Shaping a Minibinder for the Strand Edge of a Transcriptional Repressor

The binder covers an exposed beta strand and the largely hydrophobic patch between that strand and a neighbouring loop. This surface belongs to a transcriptional repressor from a Saprospiraceae bacterium.

Target: MQLRPEQILNDHQLRRTAVRLAVLRIFLEADEALSQSYLEQQFEQVDRITLYRTLRTFEQKGVIHRALDGTDTPKYALCAGECNEHAHHDHHAHFHCDDCGRTYCLEEMVAPRFHAPRGFRVDEAHMVLTGVCKECLEGVSP

Starting binder: SLALLIEGVVFEFDLDLDRPTATVSADDYDVEITRREEDGRIRLDVRARSRQDDRVLKITFIIILRR

Here is the predicted structure of the unmutated complex.
Amino acid sequence: MQLRPEQILNDHQLRRTAVRLAVLRIFLEADEALSQSYLEQQFEQVDRITLYRTLRTFEQKGVIHRALDGTDTPKYALCAGECNEHAHHDHHAHFHCDDCGRTYCLEEMVAPRFHAPRGFRVDEAHMVLTGVCKECLEGVSP
Amino acid sequence: SLALLIEGVVFEFDLDLDRPTATVSADDYDVEITRREEDGRIRLDVRARSRQDDRVLKITFIIILRR
């Protein structure tokens, strides 16, 4: 079943705008986490500040989550419909490919719970596996 | 401690963020863990090198602390 951008916006109580719909279409067609620079390249022209604010709003509303992959480049992926402003499920692991730089969600694998030092609590815990993805292994074929 | 199965290898982690350790249940791996801390964020880098074929398993944990 294919999700529609309009339904996603409605489910998260967000007004439709052309930029919001376009960004969601790009995420829906991707099978990897995306950076803001990647999204900018998909538009003939787009205001960077508008795109930044769109991504921030989508993250705050639980439409997308940060896909931490151990690099300095922020990347995002669609939530599986279980995220919201207060219930983040970005505790699943991510896989970063050393060859192509793509980052994938491993939704079946969760980061472990950690015990925080006294006076602190664990706010977020992220687990990243790094290696070579299936596409790179097939394409590099020794 | 926590046990994770990754690619057929069981890793056991001691999840004390001050002194994290990781071990492998099979004798075939050498495991190194590096801890870095910056501004309420802890990064744990785990490298497990196979003694049989030099394959490296890389796992990174990023833990964000809050008061």
């Amino acid at each position: 079943m294919q999700l529609r951008p309009e339904q996603i916006l409605n489910d998260h109580q967000l007004r439709r705008t052309a930029v919001r719909l376009a960004v969601l279409r790009i995420f829906l067609e991707a099978d990897e986490a995306l950076s803001q620079s990647y999204l900018e390249q998909q538009f003939e022209q787009v205001d960077r500040i508008t795109l930044y604010r769109t991504l921030r709003t989508f993250e705050q509303k639980g439409v997308i989550h940060r896909a931490l992959d151990g690099t300095d480049t922020p990347k995002y992926a669609l939530c599986a419909g279980e995220c919201n402003e207060h219930a983040h499920h970005d505790h699943h692991a991510h896989f970063h490919c050393d060859d192509c730089g793509r980052t994938y969600c491993l939704e079946e694998m969760v980061a472990p719970r950690f015990h925080a030092p006294r006076g602190f609590r664990v706010d977020e815990a992220h687990m990243v596996l790094t290696g070579v993805c299936k596409e790179c292994l097939e394409g590099v074929s020794p | 401690s926590l046990a994770l199965l990754i690619e057929g290898v069981v890793f056991e982690f001691d999840l004390d963020l001050d002194r994290p350790t990781a071990t492998v249940s099979a004798d075939d791996y050498d495991v190194e863990i590096t801890r870095r801390e910056e501004d309420g964020r802890i990064r744990l880098d785990v490298r497990a090198r196979s003694r049989q074929d030099d394959r490296v398993l890389k796992i990174t944990f990023i833990i964000i602390l809050r008061r």

The binder has 67 residues, so every residue numbered 68 or higher is the target's. Binder strand 58–66 pairs with target strand 121–130. Each candidate is built on the reference, the best design so far. All structures, and all gains, losses and ties, are computed estimates rather than measurements.

Q: Does binding get better or worse with K58→Q, I59→L and I63→V?

A: Worse, by prediction. Q58 gives up lysine's salt bridge to target D98, and L59 keeps L129 but loses M127. V63 still touches F114 and V122. Either lost contact could contribute.

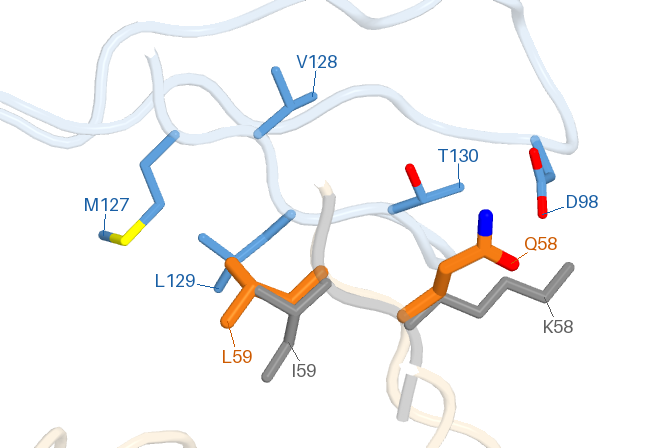
K58→Q and I59→L near target D98, M127 and L129, with old side chains gray, new ones orange and target residues blue. Only one of the repeated predictions is pictured each time, with dashes for its possible hydrogen bonds; the text goes by what most predictions agree on, which may be fewer bonds.

Q: Are L5→R, R55→E and K58→R, taken together, neutral for binding?

A: Yes, about neutral in the model. R58 preserves the salt bridge to target D98, suggesting that either positive side chain serves. Position 5 only grazes M109, and 55 makes no lasting contact.

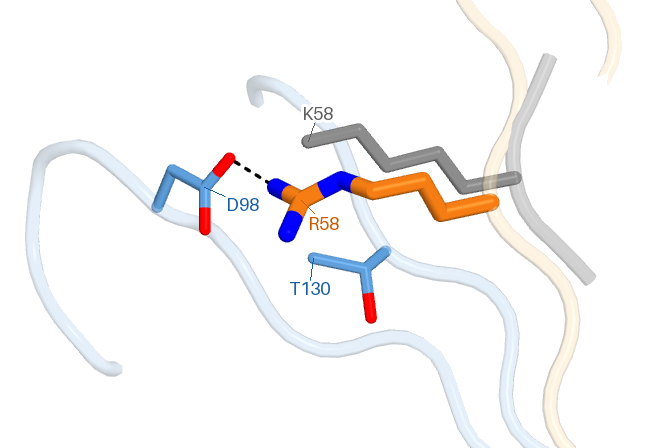
K58→R beside target D98 and T130.

Q: Imagine the reference with L15→Y, L17→R and I63→Y. How does its affinity compare?

A: Predicted affinity is lower. Both binder leucines rest on target F114, whereas their replacements find no stable contact. Y63 adds a hydrogen bond to the P112 backbone and reaches A125, but F61 also leaves F114. Uncovering that ring may outweigh the gains.

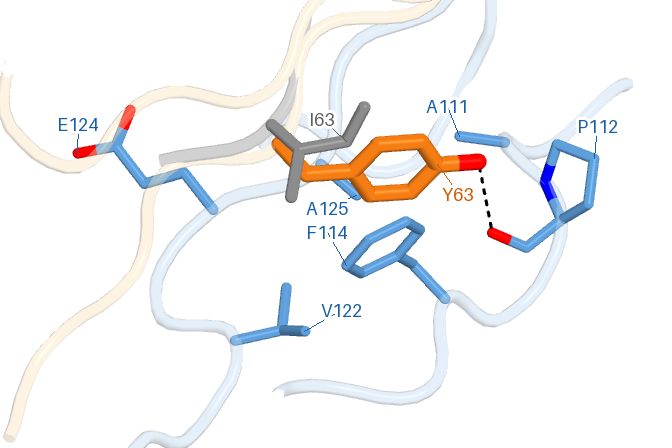
I63→Y among target P112, F114, V122 and A125.

Q: True or false: D18→E, F61→W and I62→L make a weaker binder.

A: True, it is predicted to be far weaker. In the reference, F61 sits against target P112, F114 and M127, and I62 against L68. Tryptophan may be too bulky, but the candidate cannot be placed reliably, so the cause stays open.

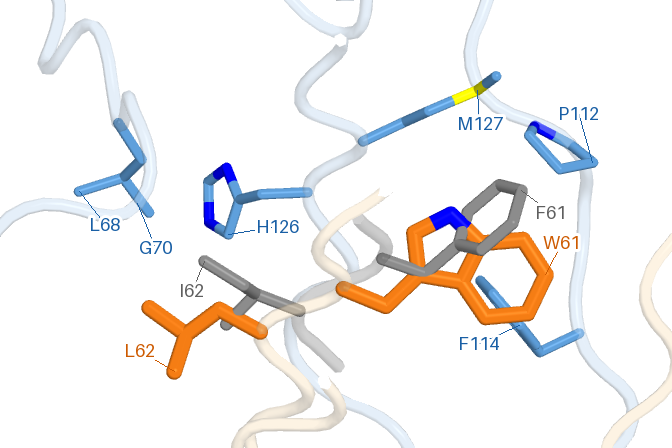
F61→W and I62→L with target L68, P112, F114 and M127.

Q: Do R43→W, K58→E and I59→V weaken the interaction?

A: Yes, greatly, as computed. W43 touches target G70 without arginine's hydrogen bond, and V59 loses L129. E58 forfeits both the D98 salt bridge and backbone pairing with T130, perhaps because charge repulsion loosens this end of the strand.

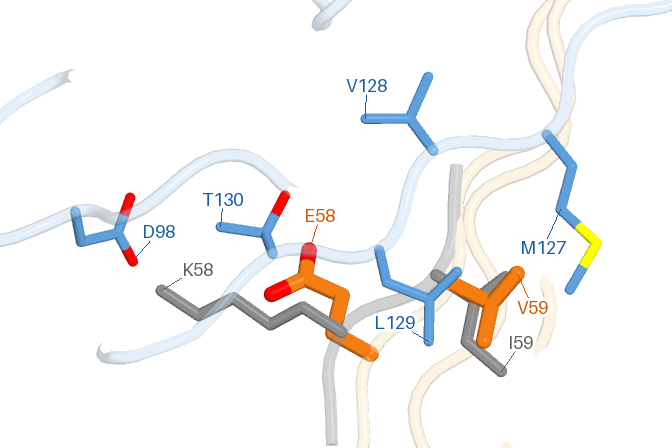
K58→E and I59→V near target D98, M127, L129 and T130.

Q: Is binding better or worse with L15→A, L17→I and F61→M?

A: Far worse, the model says. A15 lets go of target P112 and F114, and I17 leaves F114, merely brushing the loop. M61 keeps phenylalanine's partners, while contacts with G70 and L68 disappear elsewhere. Thinner hydrophobic cover is a plausible cause.

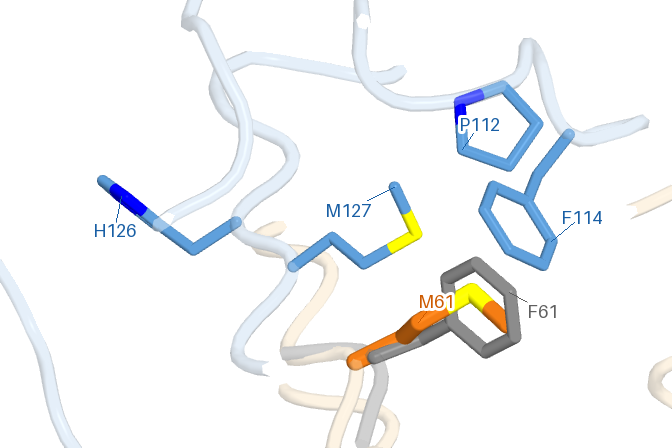
F61→M among target P112, F114 and M127.

Q: Is the combination of T60→A, I64→V and R67→K neutral?

A: Yes, predicted binding is about the same. Binder positions 60 and 64 pair through backbone hydrogen bonds, which survive the smaller side chains. V64 still meets target E124 and K67 meets F120, although I62 loses L68.

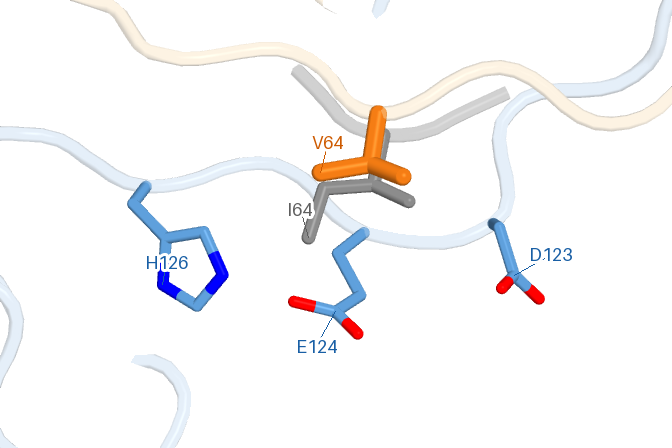
I64→V beside target D123, E124 and H126.

Q: Suppose only L5→R, E38→R and R41→V distinguish a candidate from the reference. How does its affinity compare?

A: Predicted affinity is higher, and this candidate becomes the reference. Contacts do not explain why: position 5 still just grazes target M109, and 38 and 41 hold no steady contact before or after.

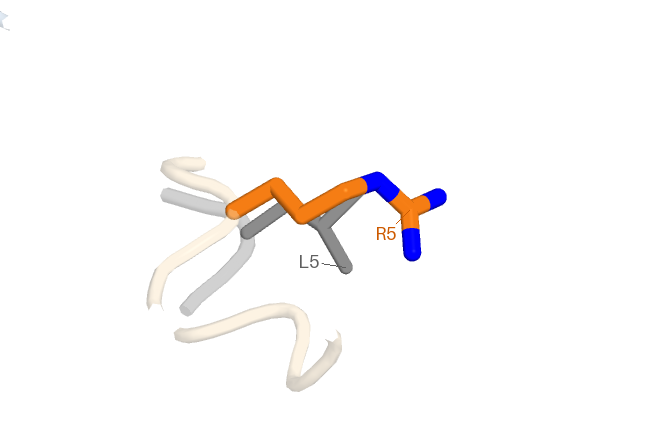
L5→R, with no target residue near enough to draw.

Q: True or false: I6→V, V24→A and Q52→R weaken binding.

A: False, modelled binding strengthens, and all three join the reference. V6 retains target L129, while 24 and 52 remain without stable contacts. Binder L44 gains F114 as L4 loses P112. Subtle repacking may help, but no single replacement can take the credit.

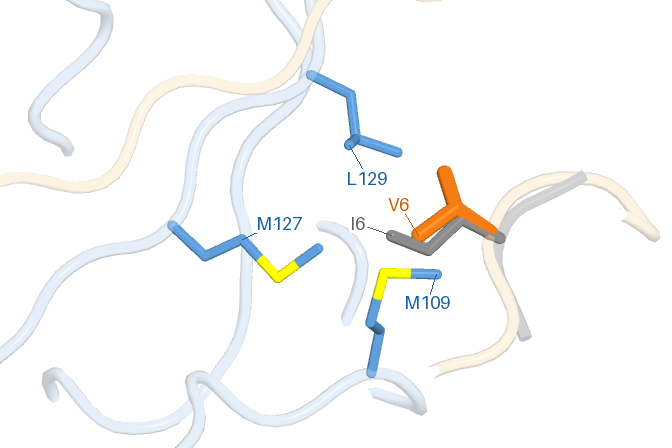
I6→V near target M109, M127 and L129.

Q: Does the interaction weaken with L2→Q, E12→Y and L57→I?

A: No, it is essentially unaffected in the prediction. Q2 trades packing on target P112 for packing on R113 and a hydrogen bond to its backbone. Binder D16 gains H115, L44 loses F114, and positions 12 and 57 remain unengaged.

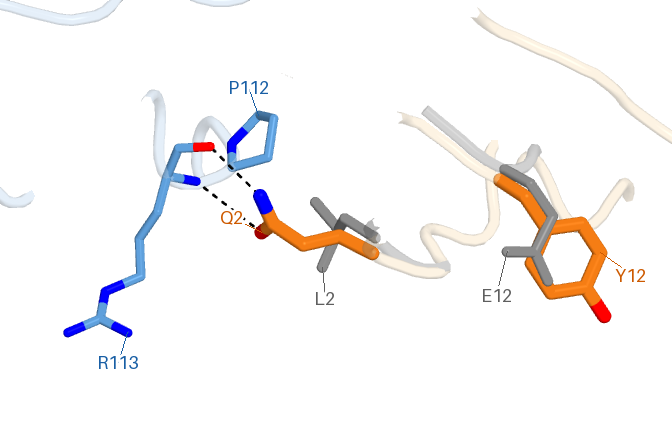
L2→Q and E12→Y with target P112 and R113.

Q: Which way does binding go with L2→Q, V46→I and S50→R?

A: Most likely neither way, by computation. Q2 again switches to target R113, with the same shifts at binder D16 and L44, and positions 46 and 50 make no lasting contact. Position 2 apparently tolerates a polar side chain.

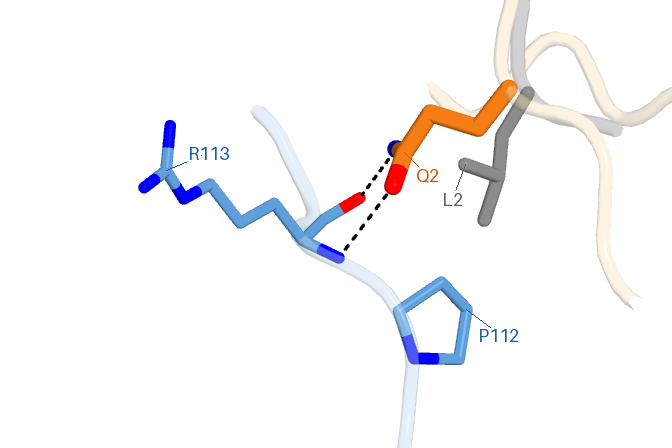
L2→Q beside target P112 and R113.

Q: Do I63→F, I64→V and L65→P amount to a neutral change?

A: No, they are predicted to be severely detrimental, and no dependable bound structure emerges. In the reference, L65 nestles against target P117, F120 and V122. Proline lacks a backbone NH and disrupts strands, making it a suspect, though F63 may contribute.

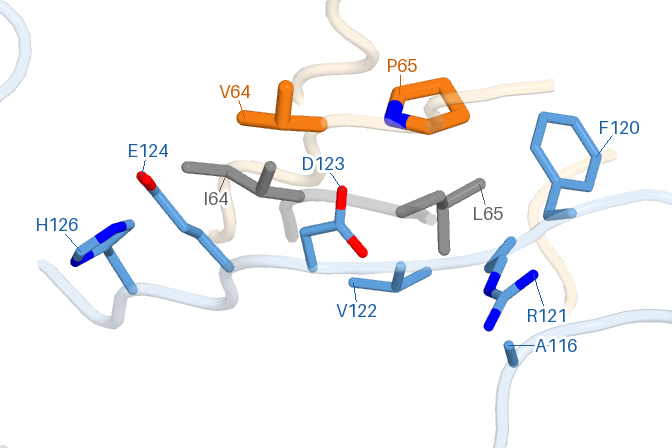
I64→V and L65→P along target F120 through E124.

Q: Picture the reference carrying L15→W, I59→V and R66→E. Where does its affinity stand?

A: Much lower, as modelled. W15 keeps target F114 but loses P112 and the backbone bond to H115, and V59 loses L129. E66 exchanges one like-charge neighbour, R121, for another, D123. Binder D18 also loses its salt bridge to R118.

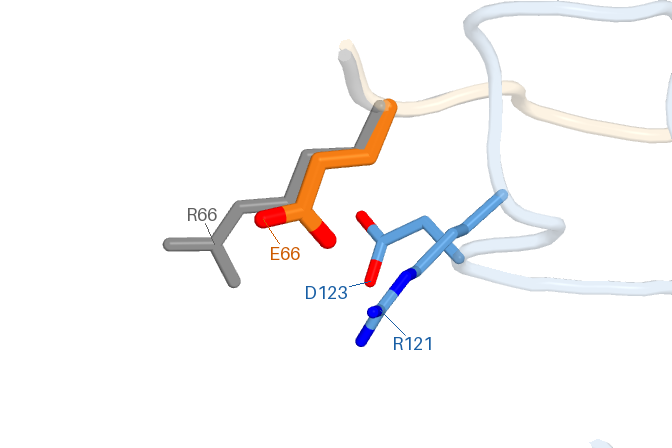
R66→E near target R121 and D123.

Q: True or false: K58→S, I63→L and L65→Y give weaker binding.

A: True, far weaker by prediction. S58 loses target D98, L63 loses V122, and Y65 loses P117. The binder loop's backbone bonds to H115 also go, suggesting that a poor fit along the strand spreads to its neighbours.

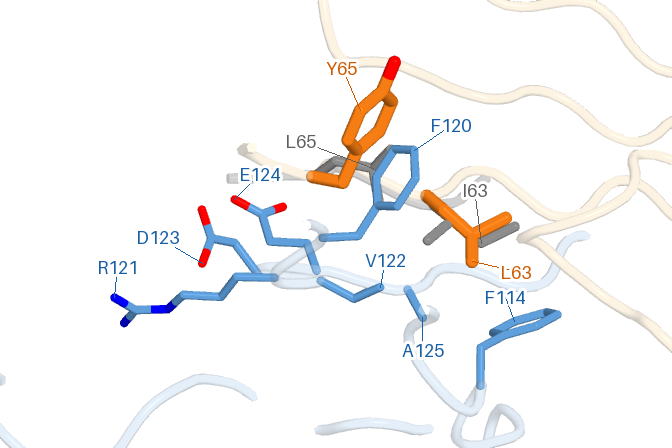
L65→Y and I63→L among target F114, F120 and V122.

Q: Do V6→L, L17→A and F61→H loosen the interaction?

A: Yes, the computed loss is large. L6 leaves target L129, and A17 abandons F114, H115 and P117. H61 keeps its neighbours, but its polar ring probably suits them poorly. Binder L4 and L15 lose their packing too.

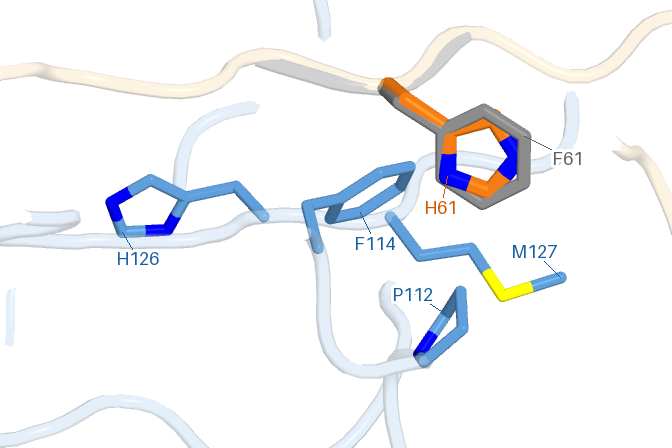
F61→H among target P112, F114 and M127.

Q: Does binding improve or decline with K58→T, I63→F and R67→F?

A: It is expected to decline sharply. T58 still pairs with target T130 but cannot form the D98 salt bridge. F63 adds A125 while binder L44 loses F114, possibly through crowding. F67 stays on F120.

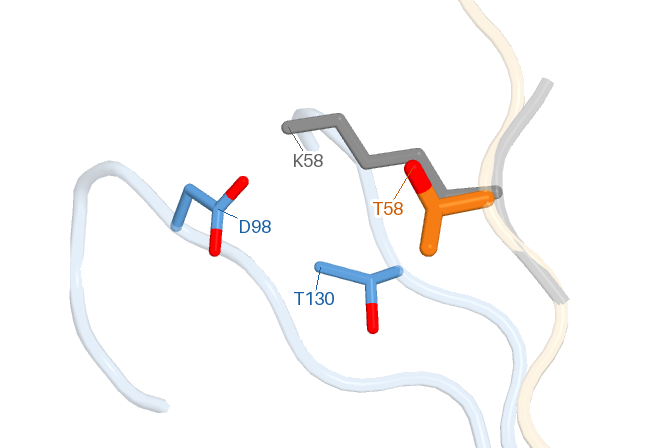
K58→T beside target D98 and T130.

Q: Is it neutral to combine K58→L, I63→L and L65→F?

A: No, predicted binding is far worse. L58 has no charge for target D98, and L63 shifts from V122 to A125. F65 keeps leucine's partners, yet the binder loop loses its backbone bonds to H115.

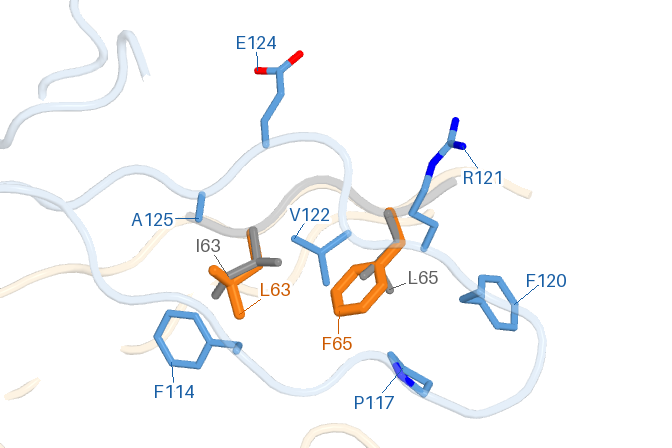
L65→F and I63→L near target F114, P117, V122 and A125.

Q: Imagine a candidate with L17→Y, I63→L and R67→L. How does it compare in affinity?

A: Its predicted affinity is much lower. Y17 holds only target P117, losing F114 and H115, while L67 keeps F120. L63 again misses V122, hinting that isoleucine's branching matters as well as its hydrophobicity.

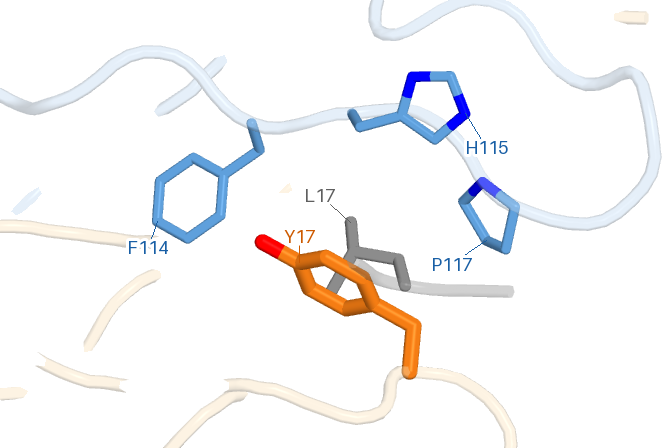
L17→Y beside target F114, H115 and P117.

The best design carries L5→R, E38→R, R41→V, I6→V, V24→A and Q52→R, and is predicted to bind far better than the start.

Final binder: SLALRVEGVVFEFDLDLDRPTATASADDYDVEITRRERDGVIRLDVRARSRRDDRVLKITFIIILRR

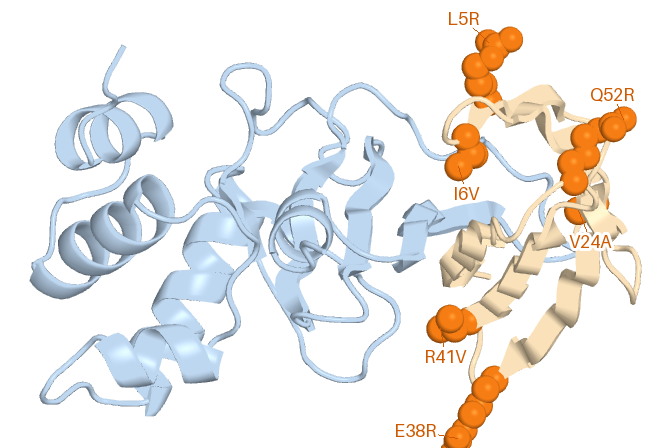
The final complex, with the target pale blue, the binder pale orange and side chains that differ from the start as orange spheres.

For this target, the predictions favor an unbroken binder strand from 58 to 66, paired backbone to backbone, with lysine or arginine at 58 facing target D98. They favor hydrophobic I59, F61, I63 and L65 across the patch running from target L129 and M127 to F114, V122 and F120, with loop leucines 15 and 17 covering F114. Binder positions 2, 60, 64 and 67 tolerate some variation, and the gains come from replacements at or beyond the edge of the interface.

Since the replacements come in groups, individual blame is an inference. Still, the predictions disfavor removing the positive charge at 58, putting proline in the pairing strand, or reshaping the side chains at 15, 17, 59, 61, 63 and 65, even with other hydrophobic residues.